# Antibody mutations around a glutamate of a winged helix regulator

A glutamate at the tip of a helix, just before a glycine-led loop, sits in the middle of this site. It belongs to the target, a winged helix-turn-helix transcriptional regulator from a Clostridiales bacterium, and the binder is an antibody Fv. All structures and outcomes here come from computational prediction, and none has been confirmed by experiment.

Target sequence: MDNQMLRKASRMLKTMADPTRLRILLVLGEGEISVKELCEQLGMEQSAISHQLSVLRRERLVTSRRQGRNSLYAPCDHHIYTLIDQVREHVEEL

Starting antibody: VH: EVQLLESGGGLVQPGGSLRLSCAASGFTISTYSMSWVRQAPGKGLEWVSAIRSLTSYTYYADSVKGRFTISRDNSKNTLYLQMNSLRAEDTAVYYCAKSSFGFAYWGQGTLVTVSS VL: DIQMTQSPSSLSASVGDRVTITCRASQSVRDWLNWYQQKPGKAPKLLIYAASNLQSGVPSRFSGSGSGTDFTLTISSLQPEDFATYYCQQDLRSSSLTFGQGTKVEIK

Predicted complex (target, then binder):
């Protein structure tokens, strides 16, 4: 892994380390969800959730697709879902 | 080792109620999404209900909405399915299952028979 | 709801045969597709998760492929213990998980 790849990996991990973004990623790891549903389930305002999703999307941690008027979010790919699950599993063992 | 043990099945008349339990061991039940999946005799698998980790948000198949309630008691590490207004088509073996990359862990199932 | 349609509904095969089962989703499920094996009187057993990932302890003769709407489970060389019913299942959204109707693999 060269220095450029190390910086990208570090930036990704720093983005994931935020507790609010981790909560969002954990919810997305259990299935695709709309912004409205995410707000309801996390008890957060739509503007705050939308901001956090834009940060996660910029770092390619989440992806979205449109279904009618709704944007549905999911982890970008299986690697992100697996990573979050391994962290969860490790912390449970502590 | 992860284990799931269902109980509470039995014979019940149409319109009756029954509560199923799923005792979990080897993991903390609140950390993972949990589901109930049923299988009528000689038929395929049908997802019934799920409860999310973290948020505890609940979901139901259309066939059971308004009649069934999924819940869990974290102090007992146990998942529940409260079944009300039971119908003959609810007759099935009911499995509880832990979500982690699909349903990797299942209980043995408990039979619910709804008959006059 | 996302409908999952398996083909065939049943098949007869001999030990050593290559067996292919297909699953079609009514809309894209990305790679959120799982395969299960079930023997009579037993709970289902996970074989493949996320379209192509082999579950721990599952023999390498099982493989999965596909994405989006079209998925395939392959058994490269059928063994006596592989006579069972196989299900695909999508878990794209927590609000609606659906199984295919099943494929019964029987001895010829």
């Amino acid at each position: 892994m060269d220095n450029q790849m190390l910086r990208k990996a570090s930036r990704m991990l720093k983005t994931m380390a935020d507790p609010t973004r981790l909560r969002i990623l954990l919810v997305l790891g259990e299935g695709e969800i709309s912004v409205k549903e995410l707000c309801e389930q996390l008890g957060m305002e739509q503007s705050a959730i939308s901001h956090q999703l834009s940060v996660l999307r910029r770092e390619r941690l989440v992806t979205s697709r449109r279904q009618g008027r709704n944007s549905l979010y999911a982890p970008c790919d299986h690697h992100i879902y697996t990573l979050i699950d391994q962290v969860r599993e490790h912390v449970e063992e502590l | 080792e992860v284990q799931l043990l269902e109980s509470g099945g039995g014979l019940v008349q149409p319109g009756g109620s029954l509560r199923l339990s799923c005792a979990a061991s080897g993991f903390t039940i609140s950390t993972y999404s949990m589901s109930w999946v049923r299988q009528a005799p000689g038929k395929g698998l049908e997802w019934v209900s799920a409860i999310r980790s973290l948020t505890s948000y609940t979901y139901y198949a259309d066939s059971v909405k308004g009649r069934f309630t999924i819940s869990r008691d974290n102090s007992k590490n146990t998942l529940y399915l409260q079944m009300n207004s039971l119908r003959a088509e609810d007759t099935a073996v009911y499995y509880c299952a832990k979500s982690s990359f699909g349903f990797a862990y299942w209980g043995q199932g408990t039979l619910v028979t709804v008959s006059s | 709801d996302i409908q999952m349609t398996q083909s065939p509904s049943s098949l007869s095969a001999s030990v050593g045969d290559r067996v292919t089962i297909t699953c079609r989703a009514s809309q894209s499920v990305r790679d959120w597709l799982n395969w299960y094996q079930q023997k009579p009187g037993k709970a289902p057993k996970l074989l493949i998760y996320a379209a192509s990932n082999l579950q721990s302890g599952v023999p390498s003769r099982f493989s999965g492929s596909g994405s989006g709407t079209d998925f395939t489970l392959t058994i490269s060389s059928l063994q006596p213990e592989d006579f069972a019913t196989y299900y695909c299942q999508q878990d794209l959204r927590s609000s609606s998980l659906t199984f295919g109707q099943g494929t019964k693999v029987e001895i010829k």

Numbering is sequential along each chain. H: and L: mark the antibody's heavy and light chains, while unprefixed residues, such as that glutamate, E30, are the target's. Each variant is built on and compared with the parent, the best design so far.

## H:L54V and L:S94A

What happens when two side chains shrink? H:L54 in CDR-H2 rests against R23 and L26, and L:S94 in CDR-L3 hydrogen-bonds to the E30 backbone.

Predicted affinity is higher, and this variant becomes the parent. The valine lies against L26 and V27, while the alanine only grazes E30 and G31. Valine may fit this hydrophobic helix face better, though either mutation could be responsible.

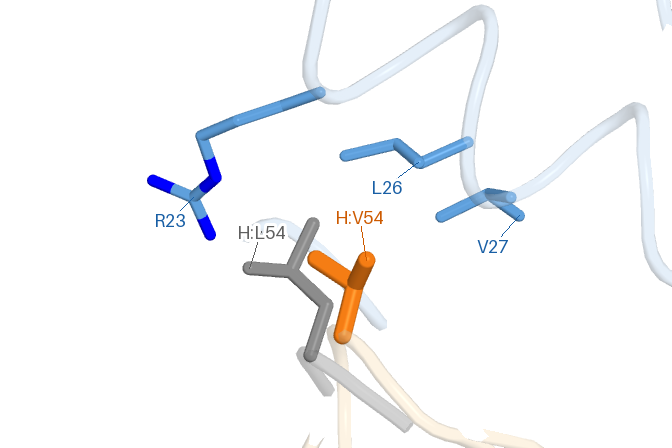
H:L54V beside R23, L26 and V27, with the old side chain gray, the new one orange and target residues blue. Dashes in these pictures mark polar contacts in a single prediction; the description keeps to bonds found in a majority of the models.

## H:F101P and L:L92I

How do a proline and a leucine isomer fare in the third CDR loops? H:F101 covers Y81, T82 and D85, and L:L92 touches E32, sharing a backbone-to-backbone hydrogen bond with it.

Computed binding goes up, so both mutations are carried forward. The proline touches only Y81, the isoleucine keeps the E32 contacts, and L:R93 now reaches L72. The contacts do not readily explain the gain; stiffer loops are one possibility.

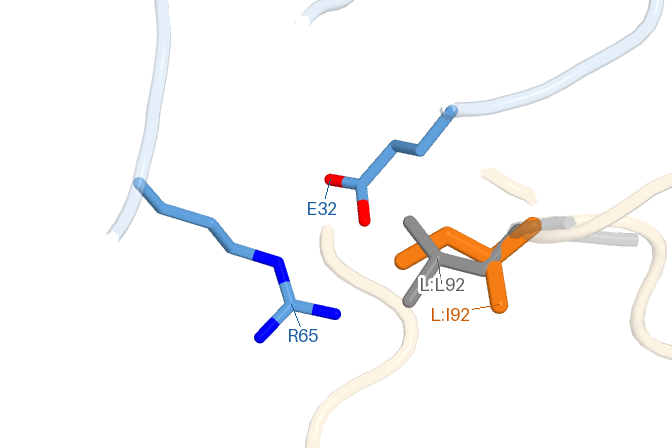
L:L92I with target residues E32 and R65.

## H:R52N and H:S100L

What if an arginine becomes neutral and a serine hydrophobic? H:R52 forms a salt bridge with E30 and hydrogen-bonds to Q41 and the V27 backbone. H:S100 in CDR-H3 hydrogen-bonds to D85 and R88.

Predicted affinity is lower, and the parent stays. The asparagine manages only a hydrogen bond to E30, and the leucine lies against G29 and E30 instead of bonding to the serine's partners. Leaving the glutamate without its countercharge is a likely cost.

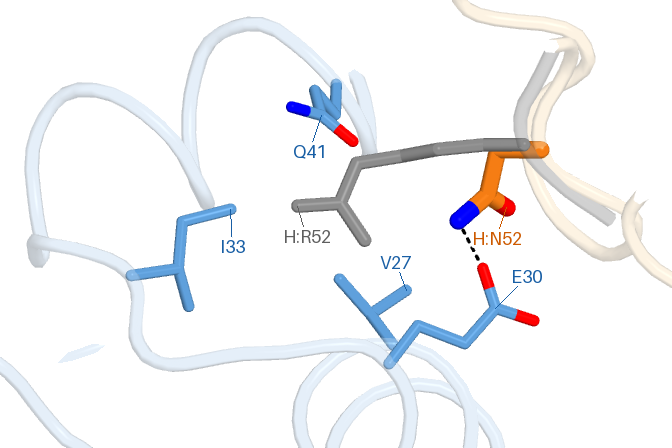
H:R52N with target residues V27, E30, I33 and Q41.

## H:T55I and L:R93K

Can isoleucine stand in for threonine, and lysine for arginine? H:T55 hydrogen-bonds to Q41. L:R93 pairs with E37, bonds to the E32 backbone and leans on E32 and L72.

Computed binding goes down sharply, and both are dropped. The isoleucine touches Q41 without bonding, and the lysine merely brushes Q67. The H:R52 bond to Q41 and the L:R30 salt bridge to E32 vanish too, so weakened polar networks on both chains probably contribute.

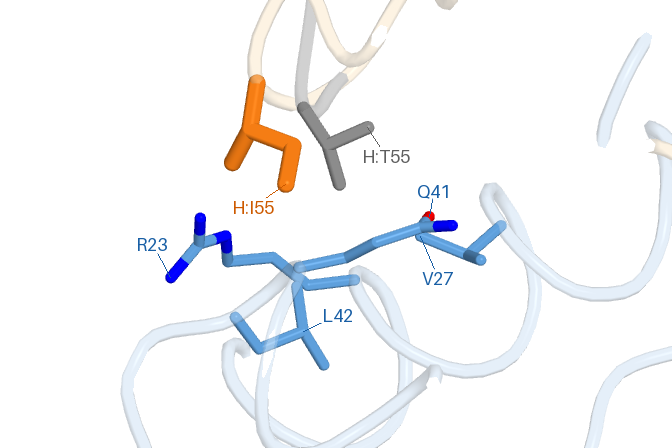
H:T55I with target residues R23, V27, Q41 and L42.

## H:S53T and H:Y59N

What follows from two polar swaps in CDR-H2? H:S53 bonds to E30 through both backbone and side chain, and H:Y59 bonds to Q41.

The variant is set aside because its predicted affinity is lower. The threonine hardly meets E30, the asparagine has no lasting contact, and H:T55 loses its Q41 bond. Threonine's branch may disturb the fit, and asparagine is probably too short.

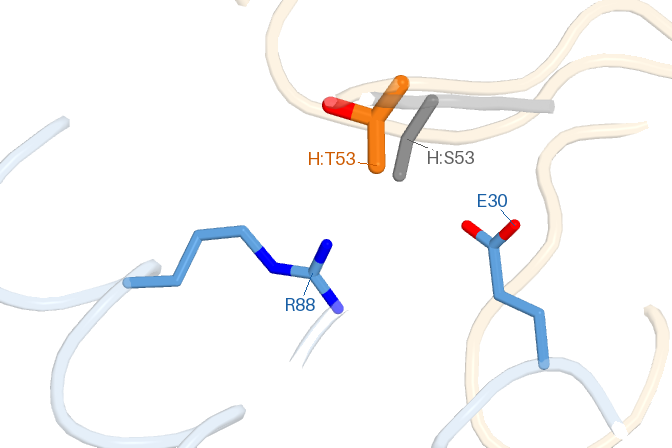
H:S53T with target residues E30 and R88.

## H:T31S and H:S33A

What does trimming CDR-H1 do? The H:T31 backbone hydrogen-bonds to R88, and H:S33 sits against E30.

Computed binding goes up, making this the new parent. The new serine keeps the R88 bond and adds one to E92, while the alanine still touches E30. The added bond is a plausible cause, although neither mutation is tested alone.

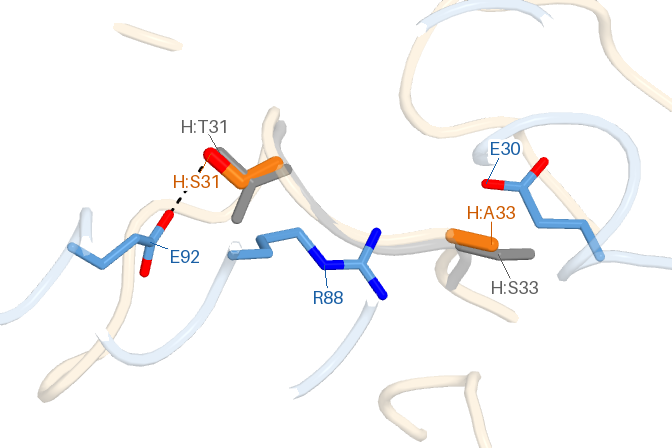
H:T31S and H:S33A with target residues E30, R88 and E92.

## H:S53A and H:S100T

Do two serine hydroxyls matter as they stand? H:S53 has its two bonds to E30, and H:S100 now bonds to R88.

Predicted affinity is about the same, so the parent is kept. The alanine retains the backbone bond to E30, and the threonine only skims Y81, D85 and R88. Both serines' side-chain bonds seem dispensable.

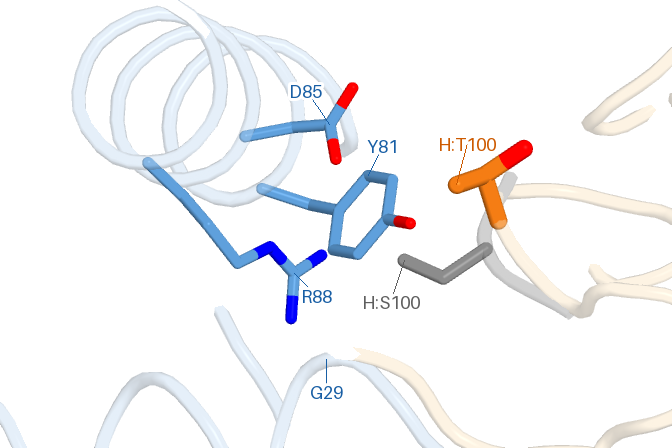
H:S100T with target residues G29, Y81, D85 and R88.

## H:S31N and L:S28D

What comes of an amide near E92 and an acid near R65? H:S31 bonds to R88 and E92, while L:S28 in CDR-L1 scarcely reaches R65.

Computed binding holds roughly level, and neither mutation is adopted. The asparagine keeps both bonds, and the aspartate gains a salt bridge and a backbone bond to R65. However, L:R93 trades E37 and L72 for a salt bridge to E32 and a bond to Q67, ending up near the like-charged R65, which may cancel any benefit.

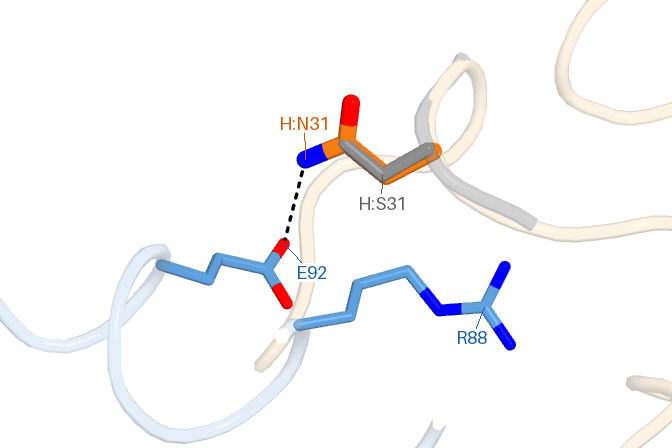
H:S31N with target residues R88 and E92.

## H:F27W and H:T28S

How does the edge of the interface respond to a larger ring and a smaller hydroxyl residue? H:F27 grazes E92, and the H:T28 backbone bonds to it.

Predicted affinity is essentially unchanged, and the parent remains. Both new residues make only glancing contact with E92, though H:S31 settles against it. This rim appears tolerant.

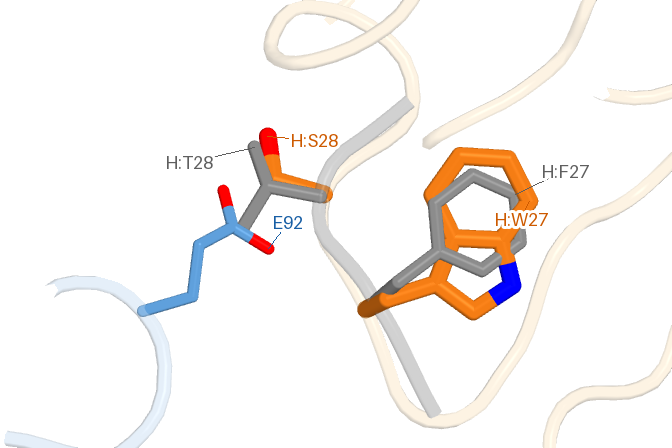
H:T28S and H:F27W with target residue E92.

## H:Y57R and L:I92L

What if arginine goes near E40 while leucine returns to CDR-L3? H:Y57 bonds to E40 and lies against Q41, and L:I92 holds E32.

Predicted affinity is much lower, so the pair is discarded. The arginine touches Q41 but forms no salt bridge with E40. The leucine keeps its E32 contacts, yet L:R30 loses its bridge to E32 and L:R93 switches from E37 to E32. Both the lost tyrosine bond and this rearrangement may count.

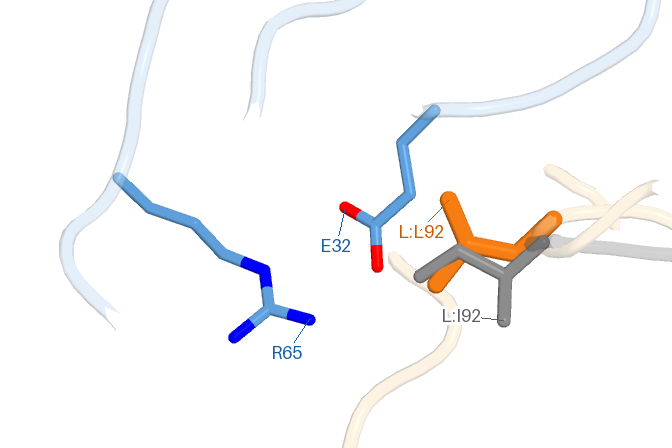
L:I92L with target residues E32 and R65.

## H:T55E and L:R30K

How do a new acid and a different base compare? H:T55 bonds to Q41 and touches L42. L:R30 pairs with E32 but sits close to the positive R65.

Computed binding goes down steeply, leaving the parent in place. The glutamate gains a salt bridge with R23, and the lysine keeps E32 without crowding R65, so the contacts explain this poorly. As with isoleucine, H:55 no longer bonds to Q41, hinting that its small hydroxyl side chain matters.

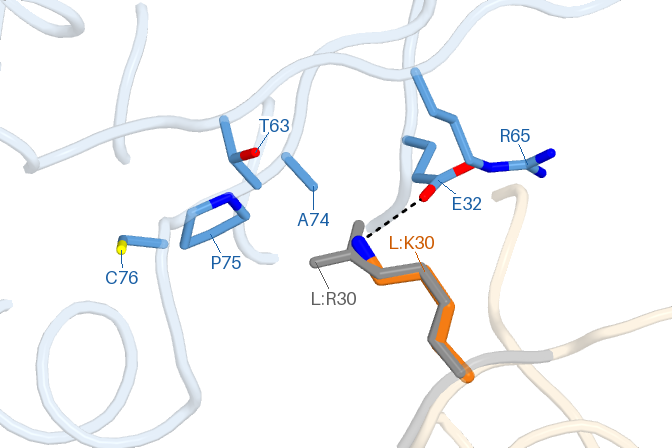
L:R30K with target residues E32, T63, R65, A74, P75 and C76.

## H:R52K and H:V54G

What do lysine and glycine offer CDR-H2? H:R52 links V27, E30 and Q41, and H:V54 now covers R23, L26 and V27.

With predicted affinity lower, neither is kept. The lysine preserves the E30 salt bridge but not the hydrogen bonds, the glycine has no stable contact, and H:T55 leaves Q41 and L42. The loop probably needs more than charge: arginine's multiple donors, valine's hydrophobic surface, or both.

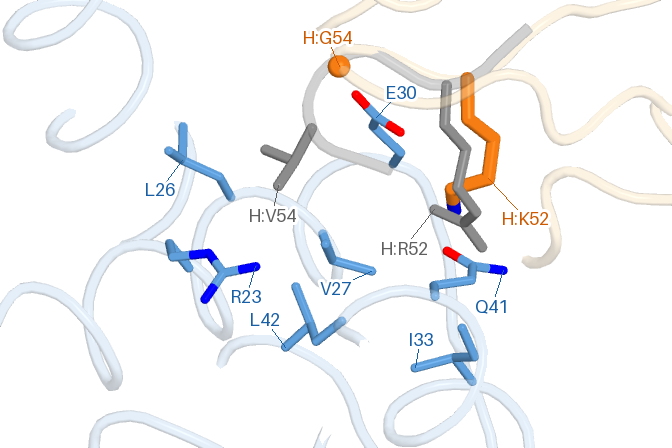
H:R52K and H:V54G with target residues R23, L26, V27, E30, I33, Q41 and L42.

## H:Y59T and L:W32Y

What happens when two aromatic residues give way to smaller ones? H:Y59 bonds to Q41, and L:W32 spreads across G29, E30, G31, P75 and Y81.

Computed binding goes down, and the parent stands. The threonine falls out of contact, the new tyrosine touches only E32, and three other heavy-chain hydrogen bonds disappear. Tryptophan's broad ring likely suits the flat surface that the glycines leave exposed.

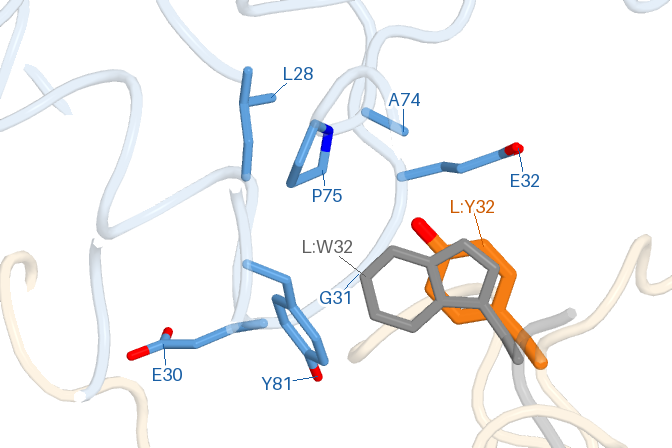
L:W32Y with target residues L28, E30, G31, E32, A74, P75 and Y81.

## H:T28R and H:Y57R

How do two arginines fare beside two glutamates? The H:T28 backbone bonds to E92, while H:Y57 bonds to E40 and touches Q41.

Predicted affinity is lower, so these are not retained. H:R28 keeps the backbone bond and rests on E92, and H:R57 touches only Q41; neither forms a salt bridge. Both variants with H:Y57R lose ground, which suggests that the tyrosine suits this spot better.

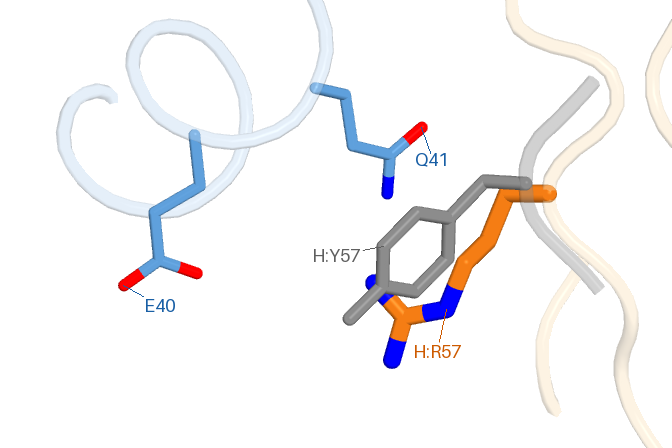
H:Y57R with target residues E40 and Q41.

## H:Y59T and H:K98L

What does the same threonine do with a different partner? H:Y59 bonds to Q41, and H:K98, at the base of CDR-H3, just reaches E89.

Computed binding goes down, and the parent is unchanged. Neither new residue keeps a steady contact, and H:S100 loses its R88 bond. Every variant that shortens H:Y59 declines, consistent with a need to reach Q41, though each carries a second mutation.

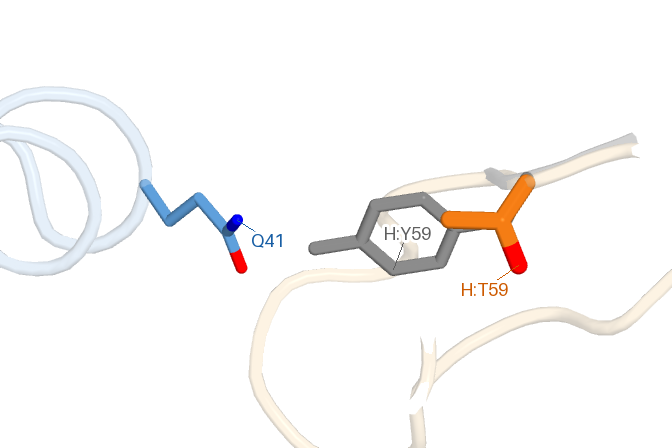
H:Y59T with target residue Q41.

## H:A33V and L:A94S

What if both alanines beside E30 grow? H:A33 sits against it, and L:A94 touches it lightly.

Predicted affinity is lower, and the variant is passed over. The serine restores the bond to the E30 backbone and the valine still touches E30, but H:S31 loses its R88 bond and H:T55 slips off L42. Extra bulk here may displace neighboring contacts.

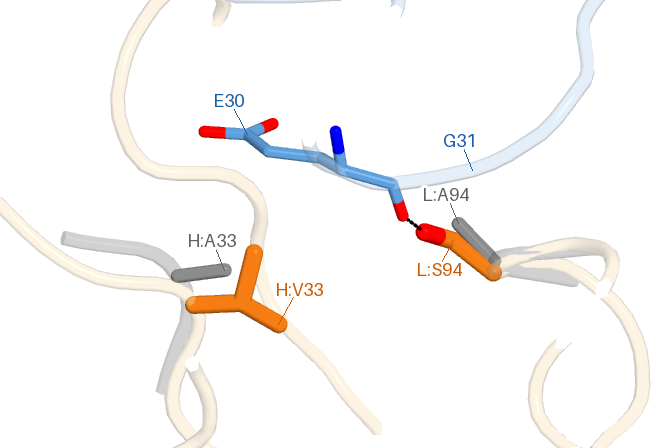
L:A94S and H:A33V with target residues E30 and G31.

## What this target wants from a binder

The best design overall carries H:T31S, H:S33A, H:L54V, H:F101P, L:L92I and L:S94A. Its predicted affinity is much higher than that of the starting antibody, and its interface is modelled with confidence.

Final antibody: VH: EVQLLESGGGLVQPGGSLRLSCAASGFTISSYAMSWVRQAPGKGLEWVSAIRSVTSYTYYADSVKGRFTISRDNSKNTLYLQMNSLRAEDTAVYYCAKSSPGFAYWGQGTLVTVSS VL: DIQMTQSPSSLSASVGDRVTITCRASQSVRDWLNWYQQKPGKAPKLLIYAASNLQSGVPSRFSGSGSGTDFTLTISSLQPEDFATYYCQQDIRASSLTFGQGTKVEIK

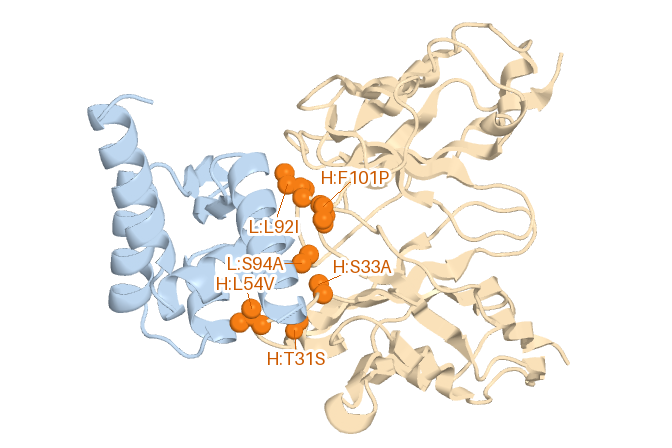
The final complex, with the target pale blue, the binder pale orange and side chains that differ from the start as orange spheres.

Because mutations come in pairs, preferences at single positions are inferences. Around E30, the predictions favor arginine at H:52, a backbone bond from serine or alanine at H:53, and alanines at H:33 and L:94. They favor a compact hydrophobic valine at H:54 against L26 and V27, and hydroxyl side chains around E40 and Q41: threonine at H:55 and tyrosines at H:57 and H:59.

On the light chain, they favor tryptophan at L:32 over the glycine-rich turn, isoleucine at L:92, and arginines at L:30 and L:93 facing E32 and E37. Along the target's last helix, serine or asparagine at H:31 bonds to R88 and E92, and proline at H:101 suffices against Y81.

The predictions argue against swapping interface arginines for lysine, shortening the aromatic residues at H:59 and L:32, enlarging H:55, or adding a charge merely because an opposite one lies nearby.